The target is a 3-hydroxyacyl-CoA dehydrogenase family protein from Methylobacterium: MVAAMADLVRGLGQVPIVLKRFIPGYVANRIQQAISAEVFRLLGEGVAAPRDIDDAIIHGLSLRIPILGHLAKADFTGLELTQRALANGSYAPPPPRTRSETLDALCAEGRIGVMAGKGYFDWGGRPPEELFRERDRKLLALKAAMAGIGRMEGT

The starting antibody Fv, with its heavy chain (HC) and light chain (LC) each numbered sequentially: VH: EVKLVESGGGLVQPGGSLRLSCATSGFTFDYYWMAWVRQPPGKALEWLAFIGSSDNNYTTDYSASVKGRFTISRDNSQSILYLQMNTLRAEDSATYYCARQLSSKSPLGYWGQGTLVTVSA VL: QVLMTQTPLSLPVSLGDQASISCRSSQSLLHSNGINYLEWYLQKPGQSPKLLIYKASNRASGVPDRFSGSGSGTDFTLKISRVEAEDLGVYYCFQALHSPNTFGGGTKLEIK

A model of the two together, with the target as the first chain:
């Protein structure tokens, strides 16, 4: 039924209602919100500086994601380990929040991001257009490299 | 090299529909806001709509002149921006431009060459 | 909707002259963060628009320093210190703060 409905919607020239199934942005945004909630807690508790948090993400998490994603990575770890860790209940997610003292302080100081030249980090007085161009160059190079490497998929 | 190319313009009768496409390359399409702007022959530019990046949950906004009739959308897998135009009127006759928007409230830094839409009985 | 009023509608000049174009908005374009979300675009004959100025006074990459933007709140000015032939065309102001975003009506810079 879902496949037949999606084909009908495509035939009408509409963005398919299966957006919830085939919209990586919706799923990815929800996962990113969970990551952000934990990052706000780490910052608020003073566990790590912004650079330390980003280093942990870049070097500790991100390398496997383009090849395996999250669930294929779990298959390599072994699902019984994940099952046991979940049963232990040792991790509690941060409570919902509508404010961050860290963000509020940064915004009050005019540290609102790349367009202002500073946010969590200082961007060295470089023009925003140059920074976006450099980011795009690096991301496009990475995308091309990953297309050549490929990903690992189960069936 | 940033490139935007509009297509899908043409002659259409009043009350008809048309879908415009904007094929993009040379940048990380998913991370940019995109906009449509039109210009009737010999007249001023008119902002029509924007659509946010993936980080902004694809939020949209429309000018009053097209709200309810036009729909902006994007296909991030193909890096294509769309404008679905329904219930077309003679006053919708214009050259239609797509443009790339750097971030929230950012300028329209890159523009396509435009595609002509003519609504005539 | 925010009305953007440009003056003059047409500005005849001689090459080498200074030119000044005004844009007035019906609502303030000054955000509480201290930024004016006012932009200037140039459309040369037969071409797509090109960004000149953003945030009221910042020149876009590759825009000559003879172009300068100024103003705050509701009143903004674009100045060209020495007009060159490549500067001819229609200039538009644009506000990016209020929904919906709006262009001014345009100012045609042309040779006397």
């Amino acid at each position: 039924m879902v496949a037949a409905m999606a084909d009908l919607v495509r035939g009408l020239g509409q963005v398919p209602i299966v957006l919830k199934r085939f919209i990586p942005g919706y799923v990815a945004n929800r996962i990113q919100q969970a990551i952000s909630a934990e990052v706000f807690r780490l910052l608020g508790e003073g566990v790590a500086a912004p650079r330390d948090i980003d280093d942990a993400i870049i070097h500790g998490l991100s390398l496997r994601i383009p090849i395996l994603g999250h669930l294929a990575k779990a298959d390599f770890t072994g699902l019984e380990l994940t099952q046991r860790a979940l049963a232990n209940g040792s991790y509690a997610p941060p409570p919902p929040r509508t404010r961050s003292e860290t963000l509020d302080a940064l915004c009050a100081e005019g540290r609102i991001g790349v367009m202002a030249g500073k946010g969590y980090f200082d961007w060295g007085g470089r023009p925003p257009e140059e920074l976006f161009r450099e980011r795009d160059r690096k991301l496009l190079a990475l995308k091309a490299a990953m297309a050549g490497i490929g990903r690992m998929e189960g069936t | 090299e940033v490139k935007l190319v509009e297509s899908g313009g043409g002659l259409v009768q009043p009350g008809g529909s048309l879908r415009l496409s904007c094929a993009t390359s040379g940048f990380t399409f998913d991370y940019y806001w995109m906009a449509w702007v039109r210009q009737p022959p010999g007249k001023a530019l008119e902002w029509l709509a924007f659509i946010g990046s993936s980080d902004n949950n694809y939020t949209t906004d429309y000018s009053a002149s097209v709200k309810g009739r036009f729909t902006i959308s994007r296909d991030n897998s193909q890096s294509i921006l769309y404008l679905q135009m329904n219930t077309l009127r003679a006053e919708d006759s214009a050259t239609y431009y797509c443009a790339r928007q750097l971030s929230s409230k950012s300028p329209l830094g890159y523009w396509g060459q435009g595609t002509l839409v003519t609504v005539s009985a | 909707q925010v009305l953007m009023t440009q003056t003059p509608l047409s500005l005849p000049v001689s090459l080498g002259d200074q030119a000044s174009i005004s844009c007035r908005s019906s609502q303030s374009l000054l955000h509480s963060n201290g930024i004016n979300y006012l932009e200037w675009y140039l459309q040369k004959p037969g071409q797509s628009p090109k960004l000149l100025i953003y945030k009221a006074s910042n020149r876009a990459s590759g825009v000559p320093d003879r172009f300068s933007g100024s103003g705050s709140g509701t009143d903004f000015t674009l100045k060209i210190s020495r007009v060159e032939a490549e500067d001819l065309g229609v200039y538009y102001c644009f506000q990016a703060l209020h929904s919906p975003n709006t262009f001014g009506g345009g100012t045609k810079l042309e040779i006397k």

All structures and binding effects described here are predicted by computer, and none has been measured.

## Trial 1: HC Y32W

What does a larger aromatic ring, HC Y32W, do in CDR-H1? It sharply reduces predicted binding, so the starting design remains the incumbent. The tyrosine hydrogen-bonds to target R135 and D136 and rests against the latter. The variant cannot be placed reliably on the target, which leaves the cause unclear.

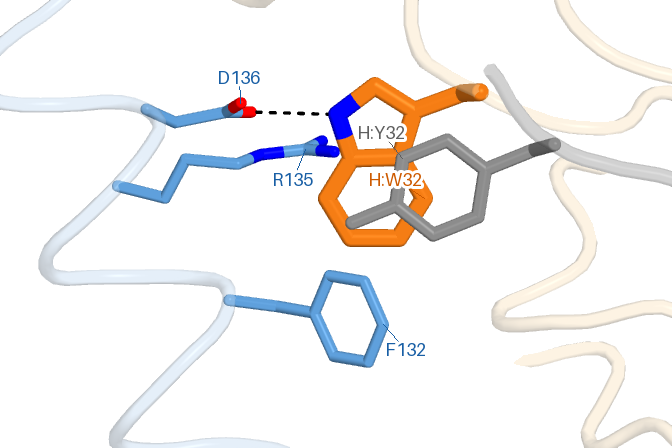
HC Y32W with target F132, R135 and D136, showing the old side chain in gray, the new one in orange and target residues in blue. These views use one predicted model apiece and draw its polar contacts as dashes; some don't hold up in repeat predictions, and the text doesn't count them.

## Trial 2: HC D30E

Does one extra methylene in CDR-H1, HC D30E, matter? Predicted binding improves, and this variant becomes the incumbent. The aspartate has no steady partner, whereas glutamate forms a salt bridge with K143 on a target helix. The charge is the same, so the longer reach is the likely reason. Elsewhere, HC Y110 gains a hydrogen bond to target E129.

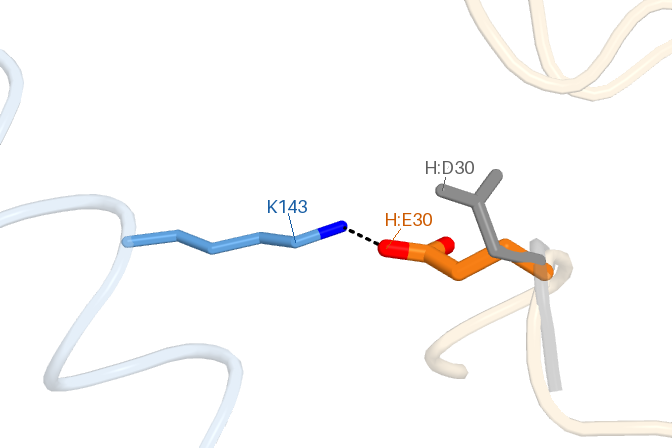
HC D30E with target K143.

## Trial 3: HC Y32W

How does HC Y32W fare on the new incumbent? Predicted binding is reduced, and the mutation is dropped. Like tyrosine, tryptophan lies against target F132 and D136 and hydrogen-bonds to the latter. HC T28 and HC Y31 even gain backbone hydrogen bonds to target D136 and R135, respectively.

The cost may lie farther away. HC R100 loses its salt bridge to target D136, and hydrogen bonds disappear from HC Y110 to target E129 and from LC K55 to the backbone of target M115.

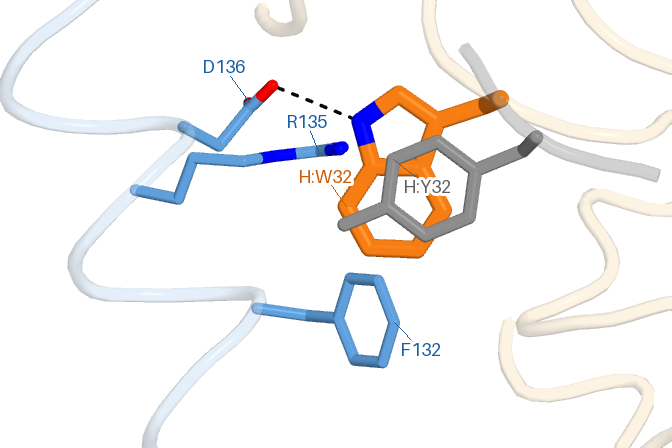
HC Y32W beside target F132, R135 and D136.

## Trial 4: HC G109T

What happens when HC G109T gives a CDR-H3 glycine a side chain? The mutation improves predicted binding and joins HC D30E in the incumbent. Glycine makes no lasting contact, while threonine sits against target E129. LC S61 also meets that glutamate, adding a backbone hydrogen bond, and LC Y54 settles against target M115. These gains appear to outweigh the lost hydrogen bond from HC Y110 to target E129.

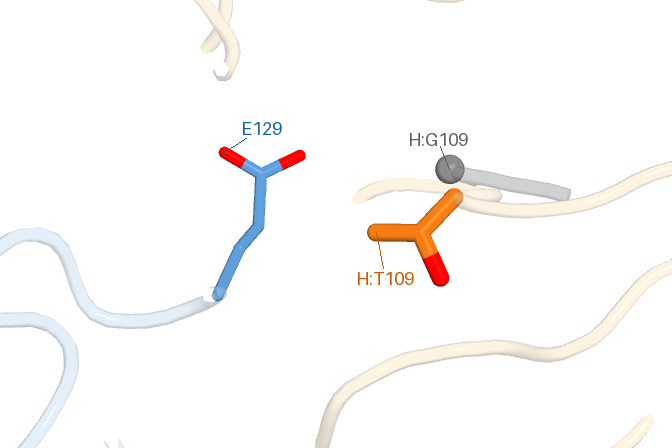
HC G109T with target E129.

## Trial 5: HC F27Y + T28R + P107W

What comes of enlarging residues in CDR-H1 and CDR-H3 with HC F27Y + T28R + P107W? Predicted binding is greatly reduced, and the incumbent stays. Before the change, HC T28 hydrogen-bonds to target D136 and nestles against target L139 and L140, while the other two residues only graze the surface. Arginine may fit that spot poorly, but the variant has no dependable pose and no mutation can be singled out.

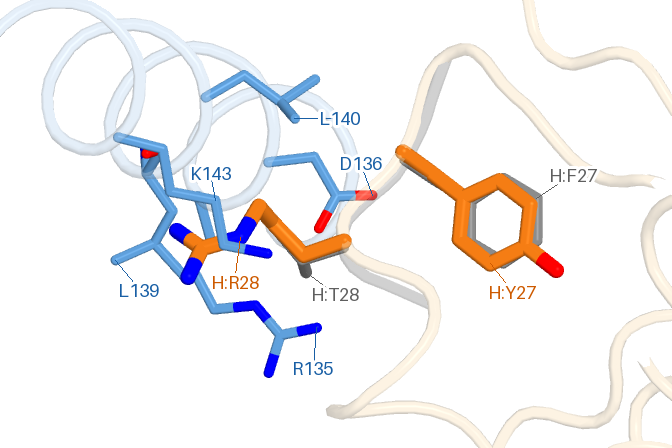
HC F27Y + T28R overlaid on the incumbent's pose, with target R135, D136, L139, L140 and K143.

## Trial 6: HC S104A

Does removing a CDR-H3 hydroxyl with HC S104A make a difference? Predicted binding is essentially unchanged, and the incumbent keeps its serine. Neither side chain holds a steady contact with the target, so the hydroxyl probably contributes little.

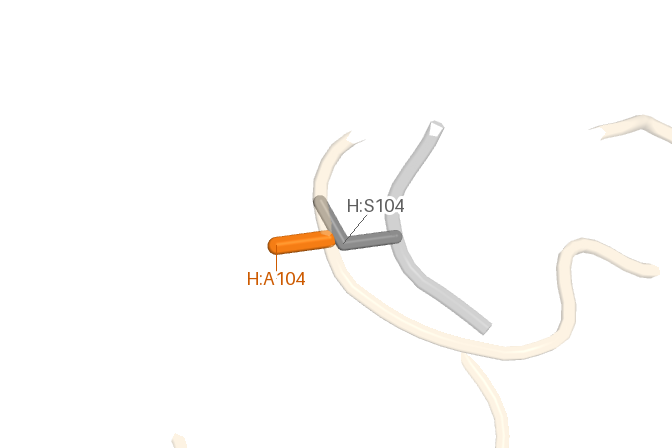
HC S104A, with no target residue close enough to draw.

## Trial 7: HC E30K + LC Y37F + LC S61G

How does the design respond to HC E30K + LC Y37F + LC S61G? Predicted binding falls steeply, and the set is discarded. In the incumbent, HC E30 pairs with target K143, LC Y37 in CDR-L1 brushes target I112, and LC S61 in CDR-L2 contacts target E129. Putting one lysine opposite another plausibly turns attraction into repulsion. With three mutations and no reliable bound structure, that remains an inference.

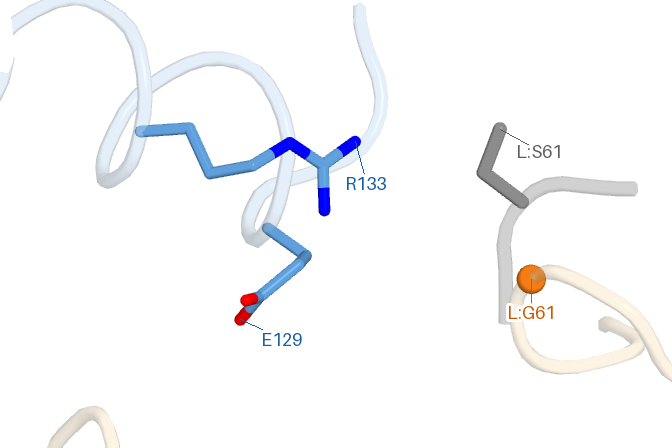
LC S61G with target E129 and R133.

## Trial 8: HC Y32W

What does HC Y32W do now that HC T109 is present? It leaves predicted binding about the same and is not adopted. Tryptophan retains the tyrosine's contacts with target F132 and D136, and its CDR-H1 neighbors again gain backbone hydrogen bonds. In exchange, HC R100 loses its salt bridge, HC L102 its contact with target M115, and LC S61 its packing against target E129. The gains and losses seem to cancel.

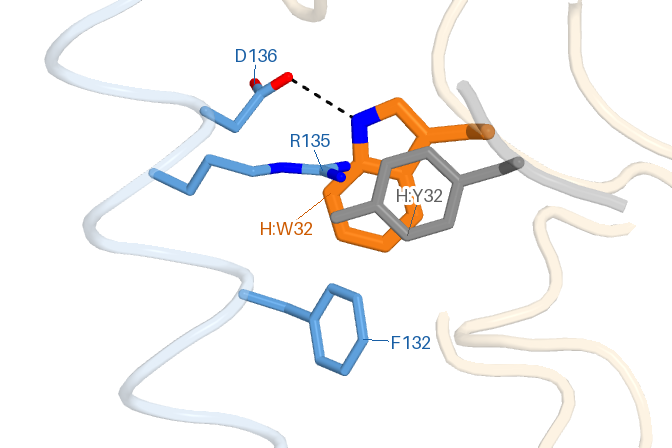
HC Y32W near target F132, R135 and D136.

## Trial 9: HC S54F

What does an aromatic ring in CDR-H2, HC S54F, bring? There is no real change in predicted binding, so the incumbent stands. Phenylalanine preserves the serine's backbone hydrogen bond to target N29 and adds nonpolar contact with target A28. That may be offset by lost packing between LC Y54 and target P128, and between LC S61 and target E129.

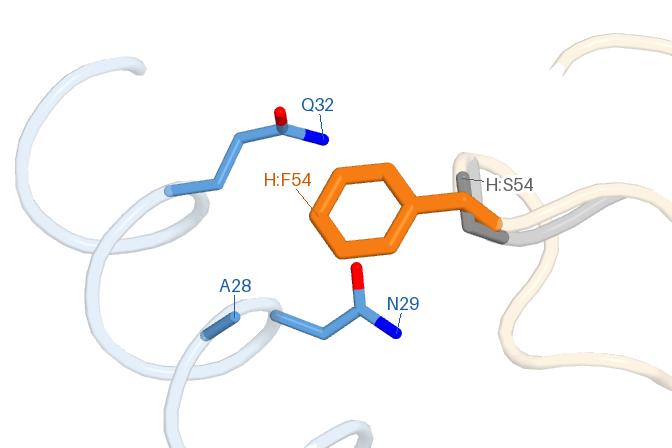
HC S54F with target A28, N29 and Q32.

## Trial 10: HC L102K

What follows when HC L102K puts a charge in CDR-H3? Predicted binding is strongly reduced, and the leucine stays. It lies against target M115 and F132, a hydrophobic patch. The variant has no trustworthy pose, but a likely explanation is that lysine would have to shed water there without finding a partner for its charge.

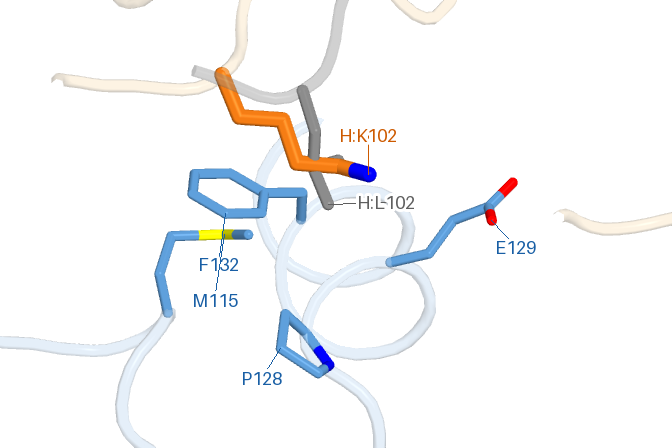
HC L102K with target M115, P128, E129 and F132.

## Trial 11: LC S61D

How does an acid in CDR-L2, LC S61D, fare? Predicted binding holds about level, and the mutation is not kept. Aspartate maintains the serine's packing and backbone hydrogen bond with target E129 and adds a salt bridge to target R133, while LC Y54 loses contact with target P128. A new salt bridge need not give a net gain, since both charges already interact well with water.

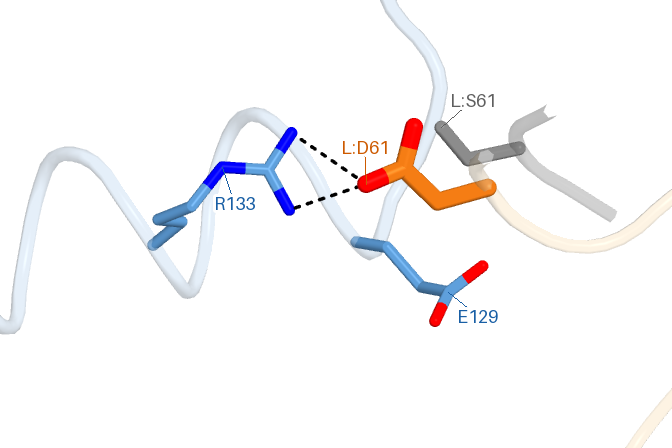
LC S61D with target E129 and R133.

## Trial 12: HC G26I + HC S54V + LC A60L

What do the branched hydrophobic side chains of HC G26I + HC S54V + LC A60L do? Together they leave predicted binding roughly unchanged, and the incumbent remains. HC I26 skims target L140 just as glycine does. LC L60 meets target E129 more fully than alanine, but HC V54 lacks the backbone hydrogen bond to target N29, and LC Y54 comes away from target P128. It looks like an even trade.

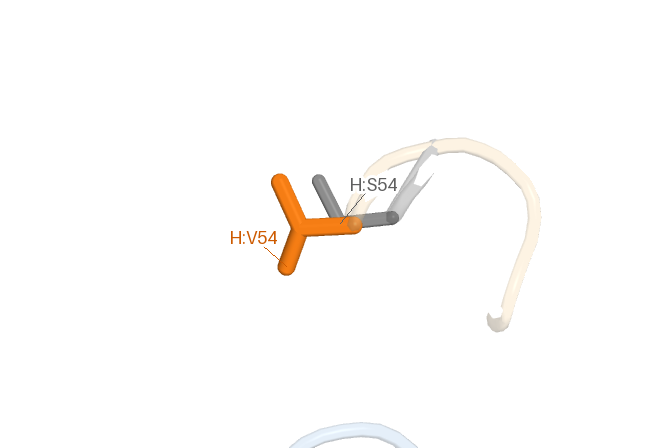
HC S54V, with no target residue near enough to show.

## Trial 13: HC E30N + D55A + Y58F

What is the effect of removing two charges and a hydroxyl with HC E30N + D55A + Y58F? The result is a large reduction in predicted binding, and none is carried forward. HC D55 and HC Y58 in CDR-H2 only lightly touch target N29 and G25, respectively, whereas HC E30 has the salt bridge to target K143. Its loss is a reasonable suspect, though the mutations are not separated and the variant's placement is uncertain.

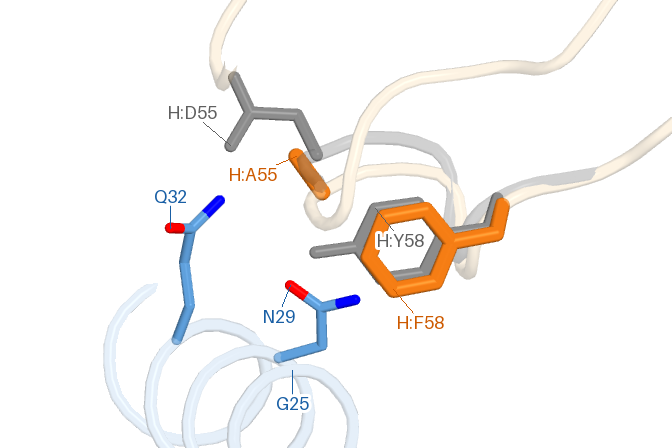
HC D55A + Y58F overlaid on the incumbent's pose, with target G25, N29 and Q32.

## Trial 14: HC S54F + S103M + S104A

What if three serines turn nonpolar, as in HC S54F + S103M + S104A? Predicted binding is improved, and all three enter the incumbent. HC F54 rests against target A28 and N29 and keeps the backbone hydrogen bond. Where HC S103 hardly reaches target M115, methionine lies against both M115 and F132. HC A104 still has no steady contact. Nearby, HC S106 now meets target M115, although the HC R100 salt bridge and the LC S61 packing are lost.

HC S54F and HC S104A each change little alone, which suggests that the methionine's cover of the hydrophobic patch matters. HC S103M is not tested by itself, however, so the gain belongs to the combination.

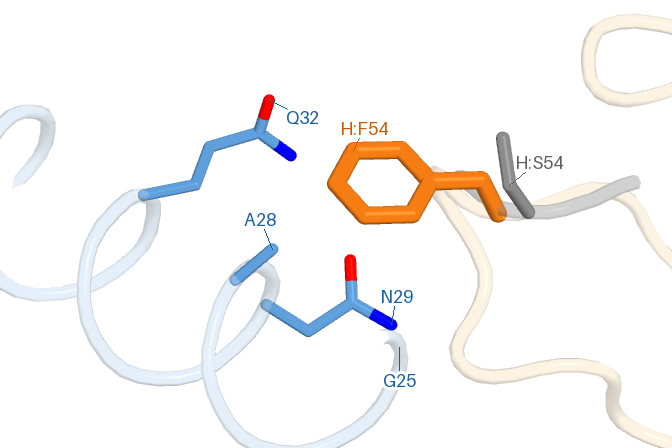
HC S54F with target G25, A28, N29 and Q32.

## Trial 15: HC Y32V

How does a smaller side chain, HC Y32V, compare? It reduces predicted binding, so the tyrosine is retained. Valine only grazes target R135, giving up the packing against target F132 and D136 along with the hydrogen bond. It is probably too short, and it has no polar group to offer. HC T109 also loses contact with target E129, and the returning HC R100 salt bridge evidently does not compensate.

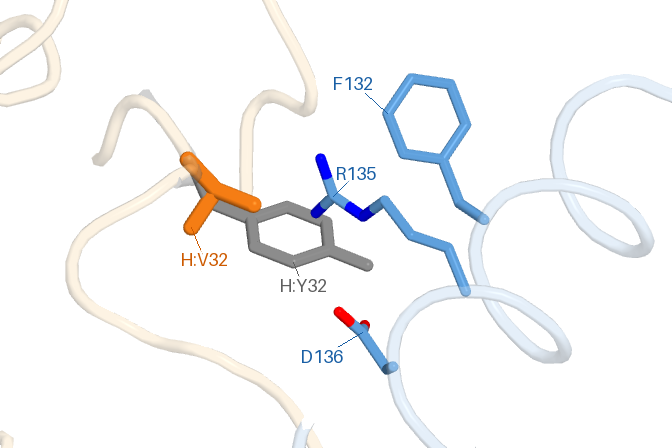
HC Y32V with target F132, R135 and D136.

## Trial 16: HC G26N + Y32W + L108M

Where does HC G26N + Y32W + L108M lead? Predicted binding is about unchanged, and the incumbent holds. Like the residues they replace, HC N26 only brushes the target and HC M108 makes no steady contact. Tryptophan again reproduces the tyrosine's contacts. HC T28 and HC Y31 gain their backbone hydrogen bonds, perhaps balanced by the loss of the one from HC F54 to target N29.

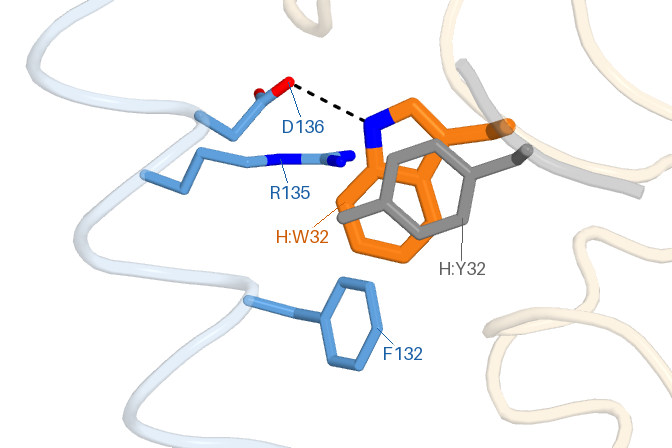
HC Y32W alongside target F132, R135 and D136.

## Trial 17: HC G26N

What does HC G26N do by itself in CDR-H1? It makes no appreciable difference to predicted binding and is left out. Asparagine, like glycine, scarcely reaches target L140. The salt bridge from HC R100 to target D136 reappears without an evident benefit.

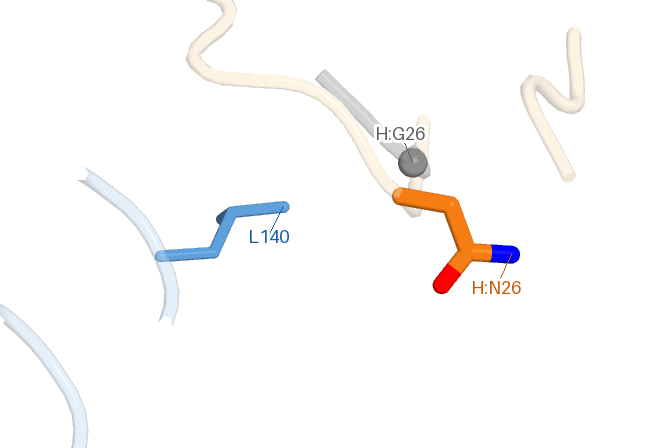
HC G26N with target L140.

## What the target wants

The best design carries HC D30E + S54F + S103M + S104A + G109T. Its predicted binding is greatly improved over the start, and its interface is modelled with moderate confidence.

Its sequence is: VH: EVKLVESGGGLVQPGGSLRLSCATSGFTFEYYWMAWVRQPPGKALEWLAFIGSFDNNYTTDYSASVKGRFTISRDNSQSILYLQMNTLRAEDSATYYCARQLMAKSPLTYWGQGTLVTVSA VL: QVLMTQTPLSLPVSLGDQASISCRSSQSLLHSNGINYLEWYLQKPGQSPKLLIYKASNRASGVPDRFSGSGSGTDFTLKISRVEAEDLGVYYCFQALHSPNTFGGGTKLEIK

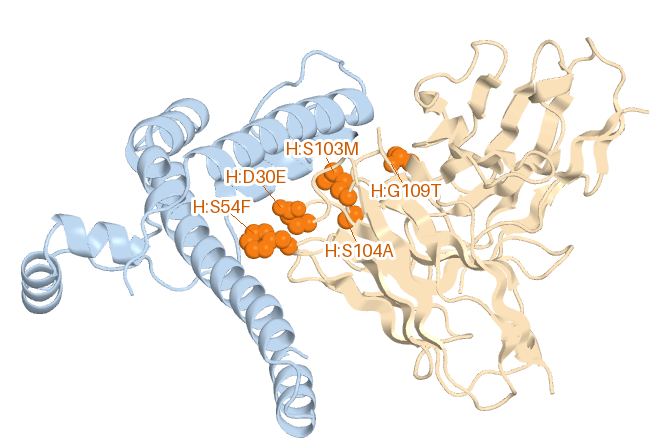
The final complex, with the target in pale blue, the binder in pale orange and side chains that differ from the start as orange spheres.

The predictions favor a CDR-H1 that follows the target helix from F132 to K143. HC T28 and HC Y32 hydrogen-bond to target D136, HC Y31 covers target L139, and HC E30 supplies an acid long enough to reach target K143. At HC position 32, an aromatic ring that can donate a hydrogen bond looks best, with tyrosine the safer choice. Tryptophan ranges from neutral to very costly depending on the rest of the design.

They also favor nonpolar side chains, HC L102 and HC M103, over target M115 and F132, and threonine over glycine at HC position 109, beside target E129. Around this core, LC N33 and LC I35 meet target I112, while LC Y54 and LC K55 engage target M115. HC F54 contacts target A28 and N29, though that position appears tolerant.

The clearest things to avoid are lysine at HC position 102 and valine at HC position 32. Removing the acid at HC position 30 or putting arginine at HC position 28 also looks risky, although that evidence comes only from combined mutations. An extra contact is not enough on its own: the salt bridge from LC D61 to target R133 comes with lost packing elsewhere and leaves predicted binding about where it was.